Designing a nanobody against a DUF1244 protein

The target was a DUF1244 domain-containing protein from Erythrobacteraceae. Its site spanned several helices and adjoining loops, mixing hydrophobic surface with charged side chains. All structures and binding effects described here were computed, not measured.

Target: MTTNAPDALDQLDDAVAAEAFRRLVRHLRHRHDAQNIELMGLAGFCRNCLADWIRDAGFEGDKLAARELIHGMPMDEWKSTRQAPATEEQLARMEASIAKNRVE

Starting nanobody: QVQLQESGGGLVQAGGSLRLSCAASGYDVDDNINAWYRQAPGKEREFVAAIFESGSITYADSVKGRFTISRDNAKNTVYLQMNSLKPEDTAVYYCAAFVSGRPFFESYWGQGTQVTVSS

Predicted structure:
Amino acid sequence: MTTNAPDALDQLDDAVAAEAFRRLVRHLRHRHDAQNIELMGLAGFCRNCLADWIRDAGFEGDKLAARELIHGMPMDEWKSTRQAPATEEQLARMEASIAKNRVE
Amino acid sequence: QVQLQESGGGLVQAGGSLRLSCAASGYDVDDNINAWYRQAPGKEREFVAAIFESGSITYADSVKGRFTISRDNAKNTVYLQMNSLKPEDTAVYYCAAFVSGRPFFESYWGQGTQVTVSS
């Protein structure tokens, strides 16, 4: 990553980026078999991160409203119908993955 | 600026109990994953227990039925109640937090508290 050149991603039209983001969110809702802990283990982020990111970008609802927007249902319903208990192995993978998020 | 401070460690006889506390600041314990790990001398750090934002809890097999993780959201504090302690529970116990979204999911660790179980 160079410090002297704009990132081409910054030039992506906002409407195009927004449509792609909505598609990502809907895809993650469809793939509810991929648990948030598993996403964290794979890539160091999950649906809750997306909820935080839209709040950072200006979404005016609170944390719960943002999470419900991203998950597409009330969080109590997600927890009861979609979320599985995390295993020790999943936690270990998450810990190792999160350590890679730090920028040196 | 996430900070975690463990307390409650000490020396206890086998069969005894201790309650560890982890005072958290810079994030809300009910919105993130909180966990306890331990490390005995010459061994790798091992998972003990975690409590998720949802209230779901996971324990390592070695502590199930003896240890209980809990939290007090008003005090922003996570606890580990350790009962029926054994000499093999002797370790430095670490509080950990896994905090989402700023800009990435990150881990934070306390300084550790020593638990020593004498036979």

Numbering is sequential along each chain and follows no antibody scheme. Initially, the binder's CDR1 loop faced target K63 and R67, its CDR2 lay against target K79, A86 and L91, and its CDR3 covered target M40, C49 and I98. Each mutant was built on the running best, beginning with this design.

1. S100→L with Y108→F appeared to leave predicted binding about the same. In CDR3, serine's hydrogen bond to target D52 gave way to leucine resting against target N48, possibly an even trade. Binder position 108 made no lasting contact either way. Neither change was kept.

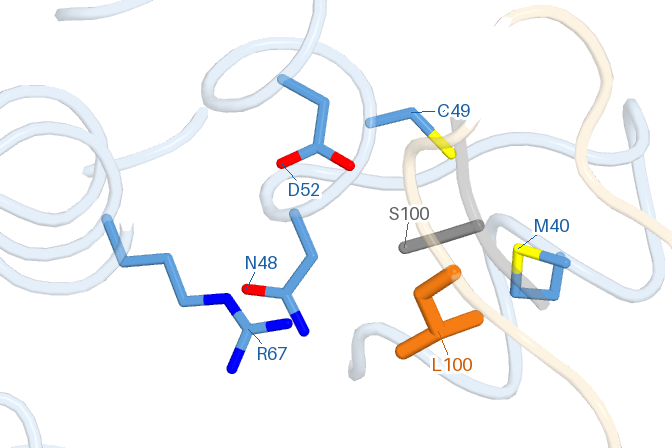
S100→L near target N48 and D52, with the old side chain gray, the new one orange and target residues blue. Dashes in these pictures mark polar contacts in a single prediction; the description keeps to bonds found in a majority of the models.

2. In terms of predicted binding, F105→L with S107→P was a large step backward and was dropped. Binder F105 had nestled against target M40, C49 and I98, while the S107 backbone had hydrogen-bonded to target R102. Proline restricts the backbone and may have distorted CDR3, but the mutant could not be placed reliably, so no new contacts explained the loss.

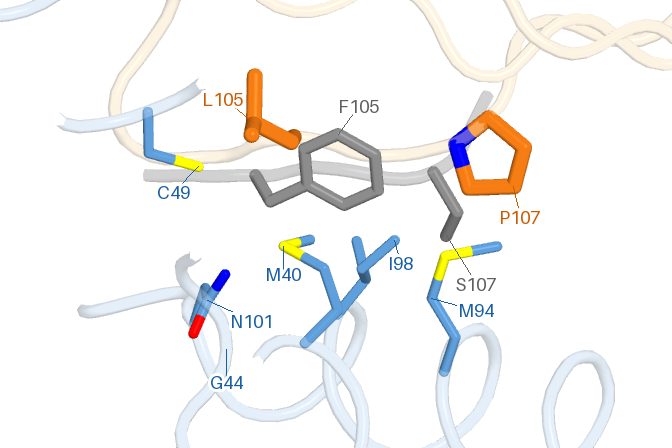
F105→L and S107→P, with target M40, C49, I98 and N101.

3. F52→Q with F105→I was predicted to be highly beneficial, and both were carried forward. In CDR2, phenylalanine had touched target I37, A86 and L91; glutamine lay along P85 and A86, hydrogen-bonding to the latter's backbone. In CDR3, isoleucine preserved the old contacts and added target F45. An amide suits exposed backbone and a branched hydrocarbon suits a nonpolar patch, so either could have helped.

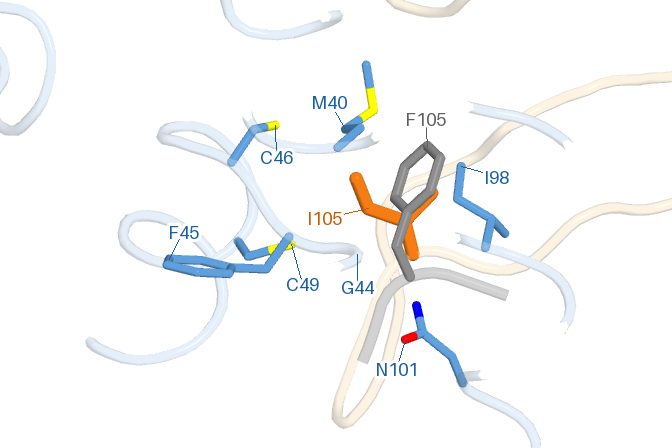
F105→I among target M40, F45, C49 and I98.

4. Carrying S54→N and S56→E, the binder was expected to attach about as firmly as before, and both CDR2 serines stayed. Asparagine extended a contact with target K79 into hydrogen bonds to the K79 and Q83 backbone, while glutamate touched target P85 as serine had. The new bonds may only have replaced bonds to water.

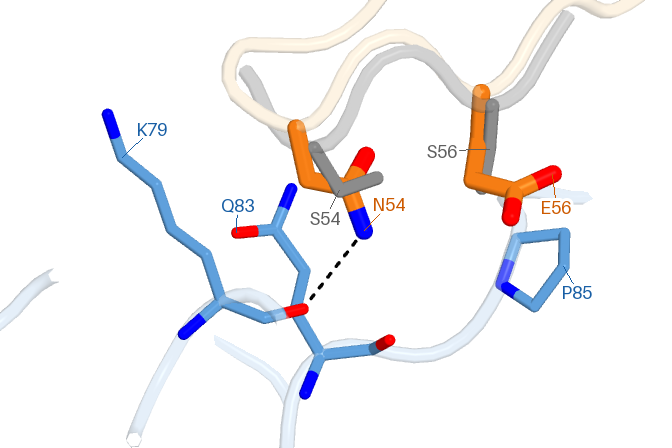
S54→N and S56→E beside target K79, Q83 and P85.

5. For E53→L with T58→L, the prediction was, in brief, much worse. These CDR2 residues had hydrogen-bonded to target Q83 and the A86 backbone, respectively, which leucine side chains cannot do. Binder L53 only grazed the surface, L58 leaned on target T87, E88 and L91, and binder Q52 also lost its bond to A86. Packing apparently could not replace the polar contacts, and the pair was discarded.

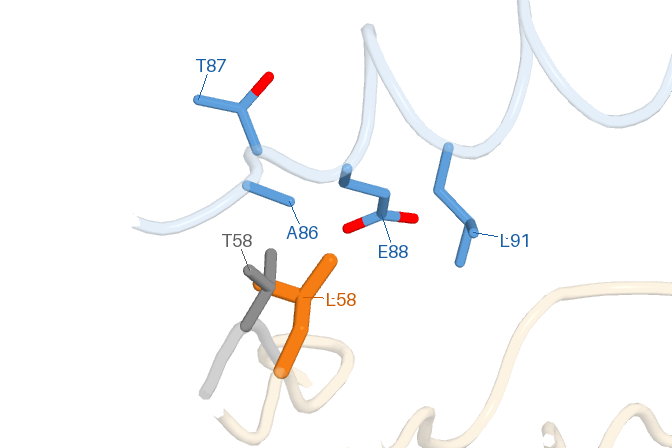
T58→L beside target A86, T87, E88 and L91.

6. The mutant carrying F98→L and G101→Q greatly underperformed the running best in predicted binding and was set aside. Leucine still reached target M94 and I98 but lost the ring's contact with E95. Glutamine merely brushed target K63, as glycine had D52. Binder backbone bonds to target W53, R67 and N101 disappeared, suggesting that one or both CDR3 changes unsettled the loops.

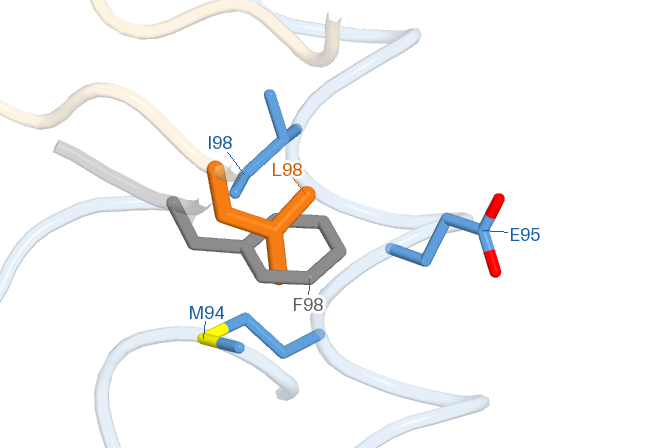
F98→L facing target M94, E95 and I98.

7. T58→W with S100→N appeared to impair predicted binding, and neither was retained. Tryptophan spread over target A86, T87, E88 and L91 but, like leucine earlier, gave up threonine's bond to the A86 backbone. Asparagine bonded to target D52 alone, whereas serine in the running best also reached R67. Either loss might have mattered.

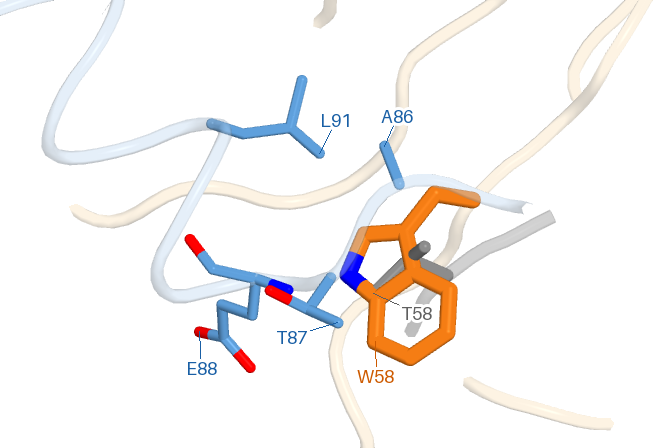
T58→W near target A86, T87, E88 and L91.

8. In terms of computed binding, N32→D with E106→Y was an improvement and became the running best. In CDR1, a faint contact with target R67 became a salt bridge. In CDR3, glutamate had scarcely reached target I98, whereas tyrosine lay against target N101 and R102. Complementary charge and a broad ring were both plausible contributors.

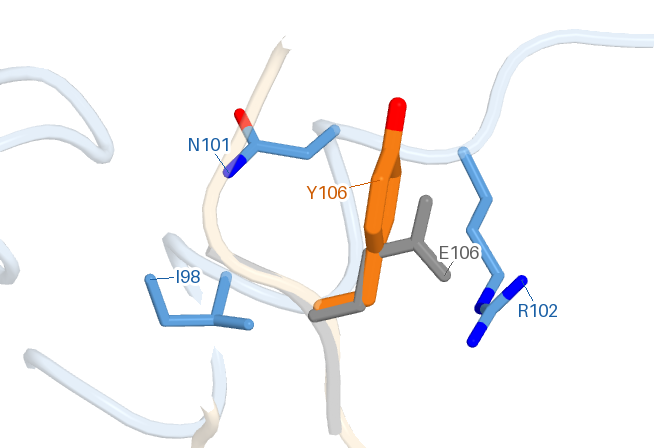
E106→Y with target I98, N101 and R102.

9. Together, E53→D, S100→P, P103→Y and F104→G were predicted to be strongly beneficial, and all were adopted. Aspartate engaged target K79 and Q83, which glutamate by then only skimmed. Proline exchanged serine's bond to target D52 for packing against N48, C49 and D52. Tyrosine reached target R102 and E104, and the backbone bonding to target W53 passed from binder position 103 to G101 and R102. Glycine removed a ring from target N101 and sat lightly near G44, F45 and W53. CDR3 seemed to have reseated itself, though no single change could be credited.

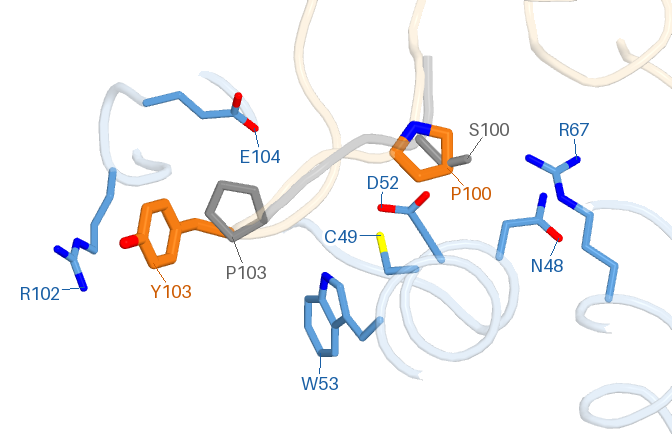
S100→P and P103→Y with target N48, C49, D52, W53, R102 and E104.

10. Carrying S54→T and G104→Y, the binder was expected to attach far less firmly, so both were rejected. Threonine kept serine's contact with target K79 and added Q83. Tyrosine pressed on target N101, but binder P100 lost target D52 and binder G101 lost its bond to W53. A ring in place of glycine may have displaced the loop.

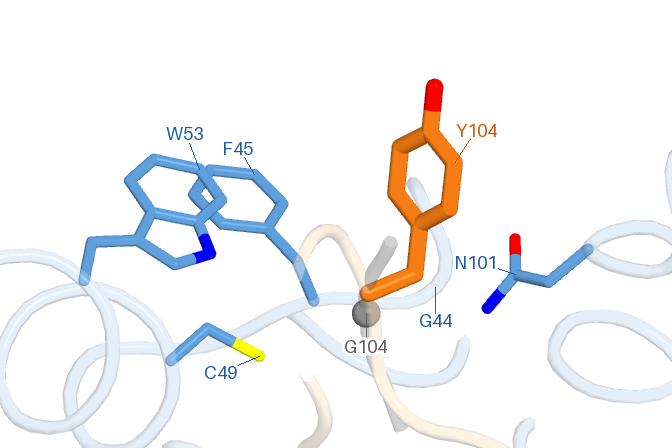
G104→Y among target G44, F45, C49, W53 and N101.

11. For D28→E with Y59→G, the prediction was, in a word, neutral. Before and after, binder position 28 hardly reached target K63 and position 59 hardly reached target E88. Both probably contributed little from the rim, and the running best stood.

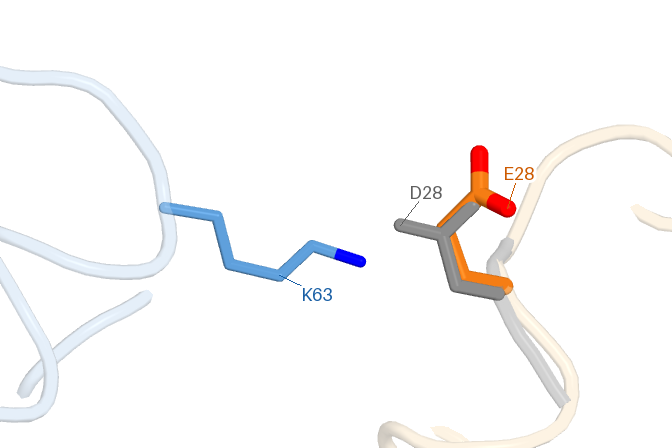
D28→E near target K63.

12. The mutant bearing Q52→R and S54→R fell short of the running best in modelled binding and was not kept. Binder R52 bonded to the target backbone at A84 instead of A86 and lost P85, while R54 remained against target K79. Long, positive side chains may have fitted poorly along this loop and beside that lysine.

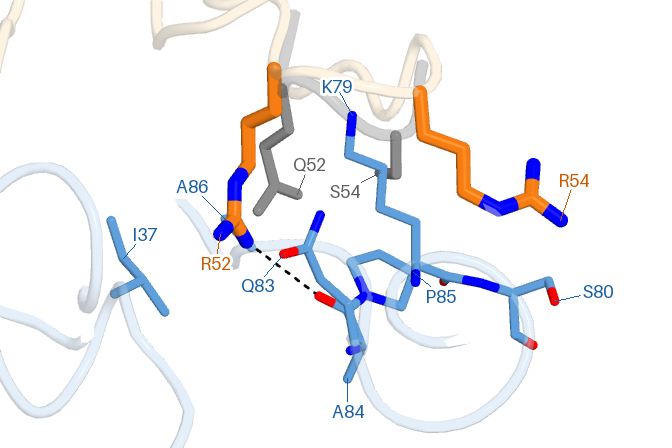
Q52→R and S54→R along target K79, Q83, A84, P85 and A86.

13. P100→S with Y103→P appeared to impair predicted binding severely and was dropped. These reversions restored older hydrogen bonds to target D52 and W53 but sacrificed packing on target N48, C49, R102 and E104. Binder G101 and R102 also released target W53. This supported the value of binder P100 and Y103 in the remodelled loop, without separating them.

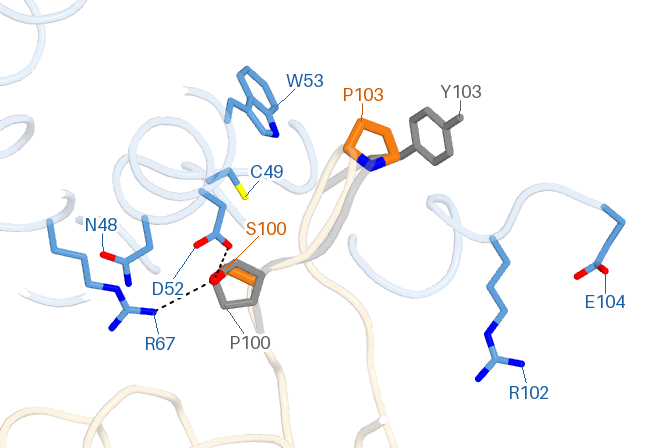
P100→S and Y103→P with target C49, D52, W53, R102 and E104.

14. In terms of predicted binding, P100→H with Y106→K was a step backward and went no further. Histidine retained target C49 and D52 but lost N48. Lysine gave up tyrosine's hold on target N101, R102 and E104 for glancing contacts with I98 and V103. The salt bridge from binder D32 also broke, so the cost may have been spread widely.

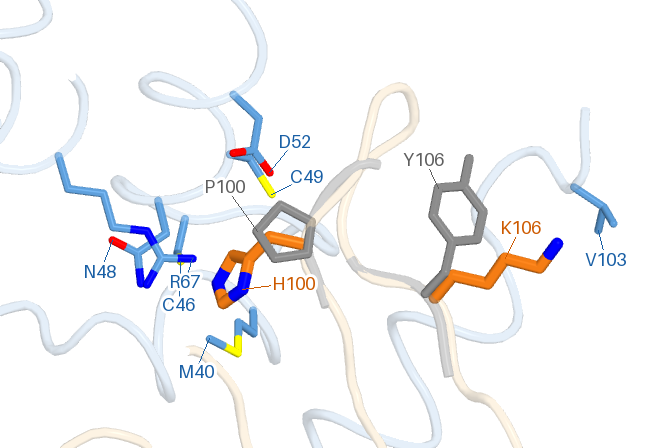
P100→H and Y106→K near target N48, C49, D52 and V103.

15. D31→H with G101→F was predicted to be detrimental, and both were discarded. Histidine kept the backbone bond to target R67 but lacked the negative charge for aspartate's salt bridge with target K63. Phenylalanine lost glycine's backbone bond to target W53 and only brushed D52. As with glutamine earlier, a side chain at binder position 101 seemed to find little to hold.

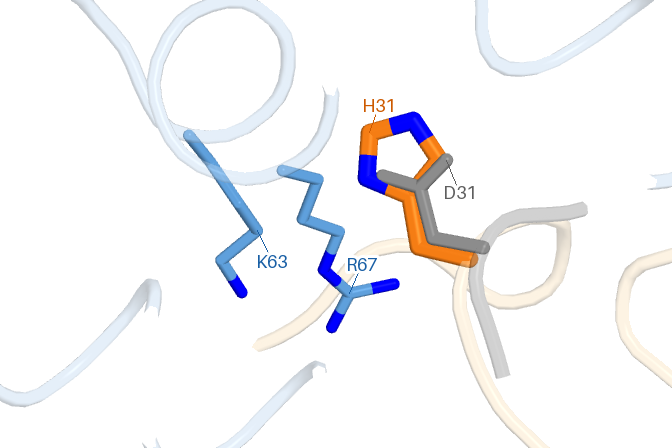
D31→H beside target K63 and R67.

16. Carrying I33→W and P100→N, the binder was expected to attach much less firmly, and neither was adopted. Tryptophan extended beyond target M40 to I37, A86 and L91, while asparagine replaced proline's packing on target D52 with a hydrogen bond. However, binder D32, Y37 and Q52 lost their polar links to target R67, E95 and A86. Added bulk or a looser CDR3 may have shifted the interface.

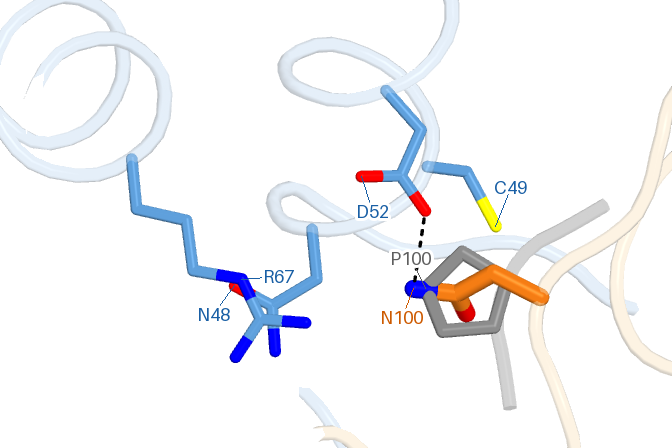
P100→N with target N48, C49, D52 and R67.

17. For D32→E with G104→L, the prediction was, in a word, worse, and the running best stayed. Glutamate bridged to target K63 as well as R67. Leucine, like tyrosine before it, replaced glycine's light contacts with packing on target N101, while binder I33 lost target M40 and binder P100 lost N48. Crowding at position 104 was again plausible, though never tested alone.

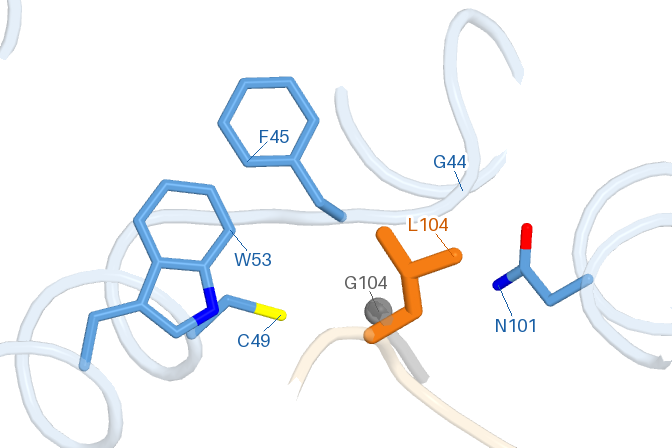
G104→L among target G44, F45, C49, W53 and N101.

The overall best was mutant 9, predicted to bind far better than the start. It carried N32→D, F52→Q, E53→D, S100→P, P103→Y, F104→G, F105→I and E106→Y.

Final nanobody: QVQLQESGGGLVQAGGSLRLSCAASGYDVDDDINAWYRQAPGKEREFVAAIQDSGSITYADSVKGRFTISRDNAKNTVYLQMNSLKPEDTAVYYCAAFVPGRYGIYSYWGQGTQVTVSS

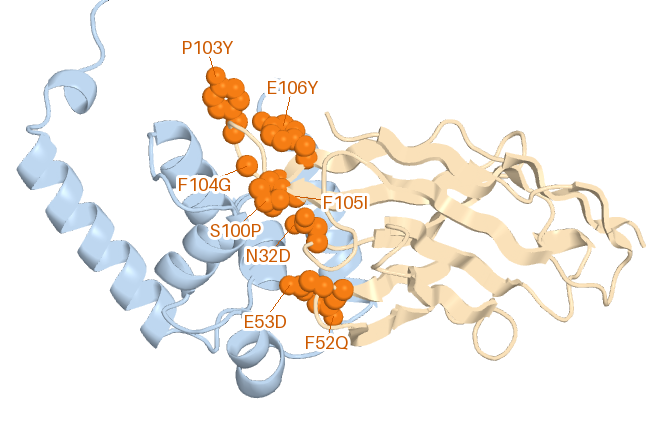
The final complex, with the target pale blue, the binder pale orange and side chains differing from the start as orange spheres.

Against this target, the predictions favored acidic binder residues at 31 and 32, facing target K63 and R67, and modestly sized hydrogen-bonding side chains at 52, 53 and 58, along target Q83 to A86. In CDR3 they favored hydrophobic F98 and I105 against the helices, proline at 100, glycines at 101 and 104, and tyrosines at 103 and 106 against the target's C-terminal tail. Binder framework residues Y37 and F47, never varied, met target E95 and L91.

Because changes always came in groups, the warnings for individual positions remained inferences. The predictions disfavored bulk at binder positions 33, 58, 101 and 104, leucine at 53, and positive charge at 52, 54 and 106. A larger side chain often gained contacts locally while costing others elsewhere.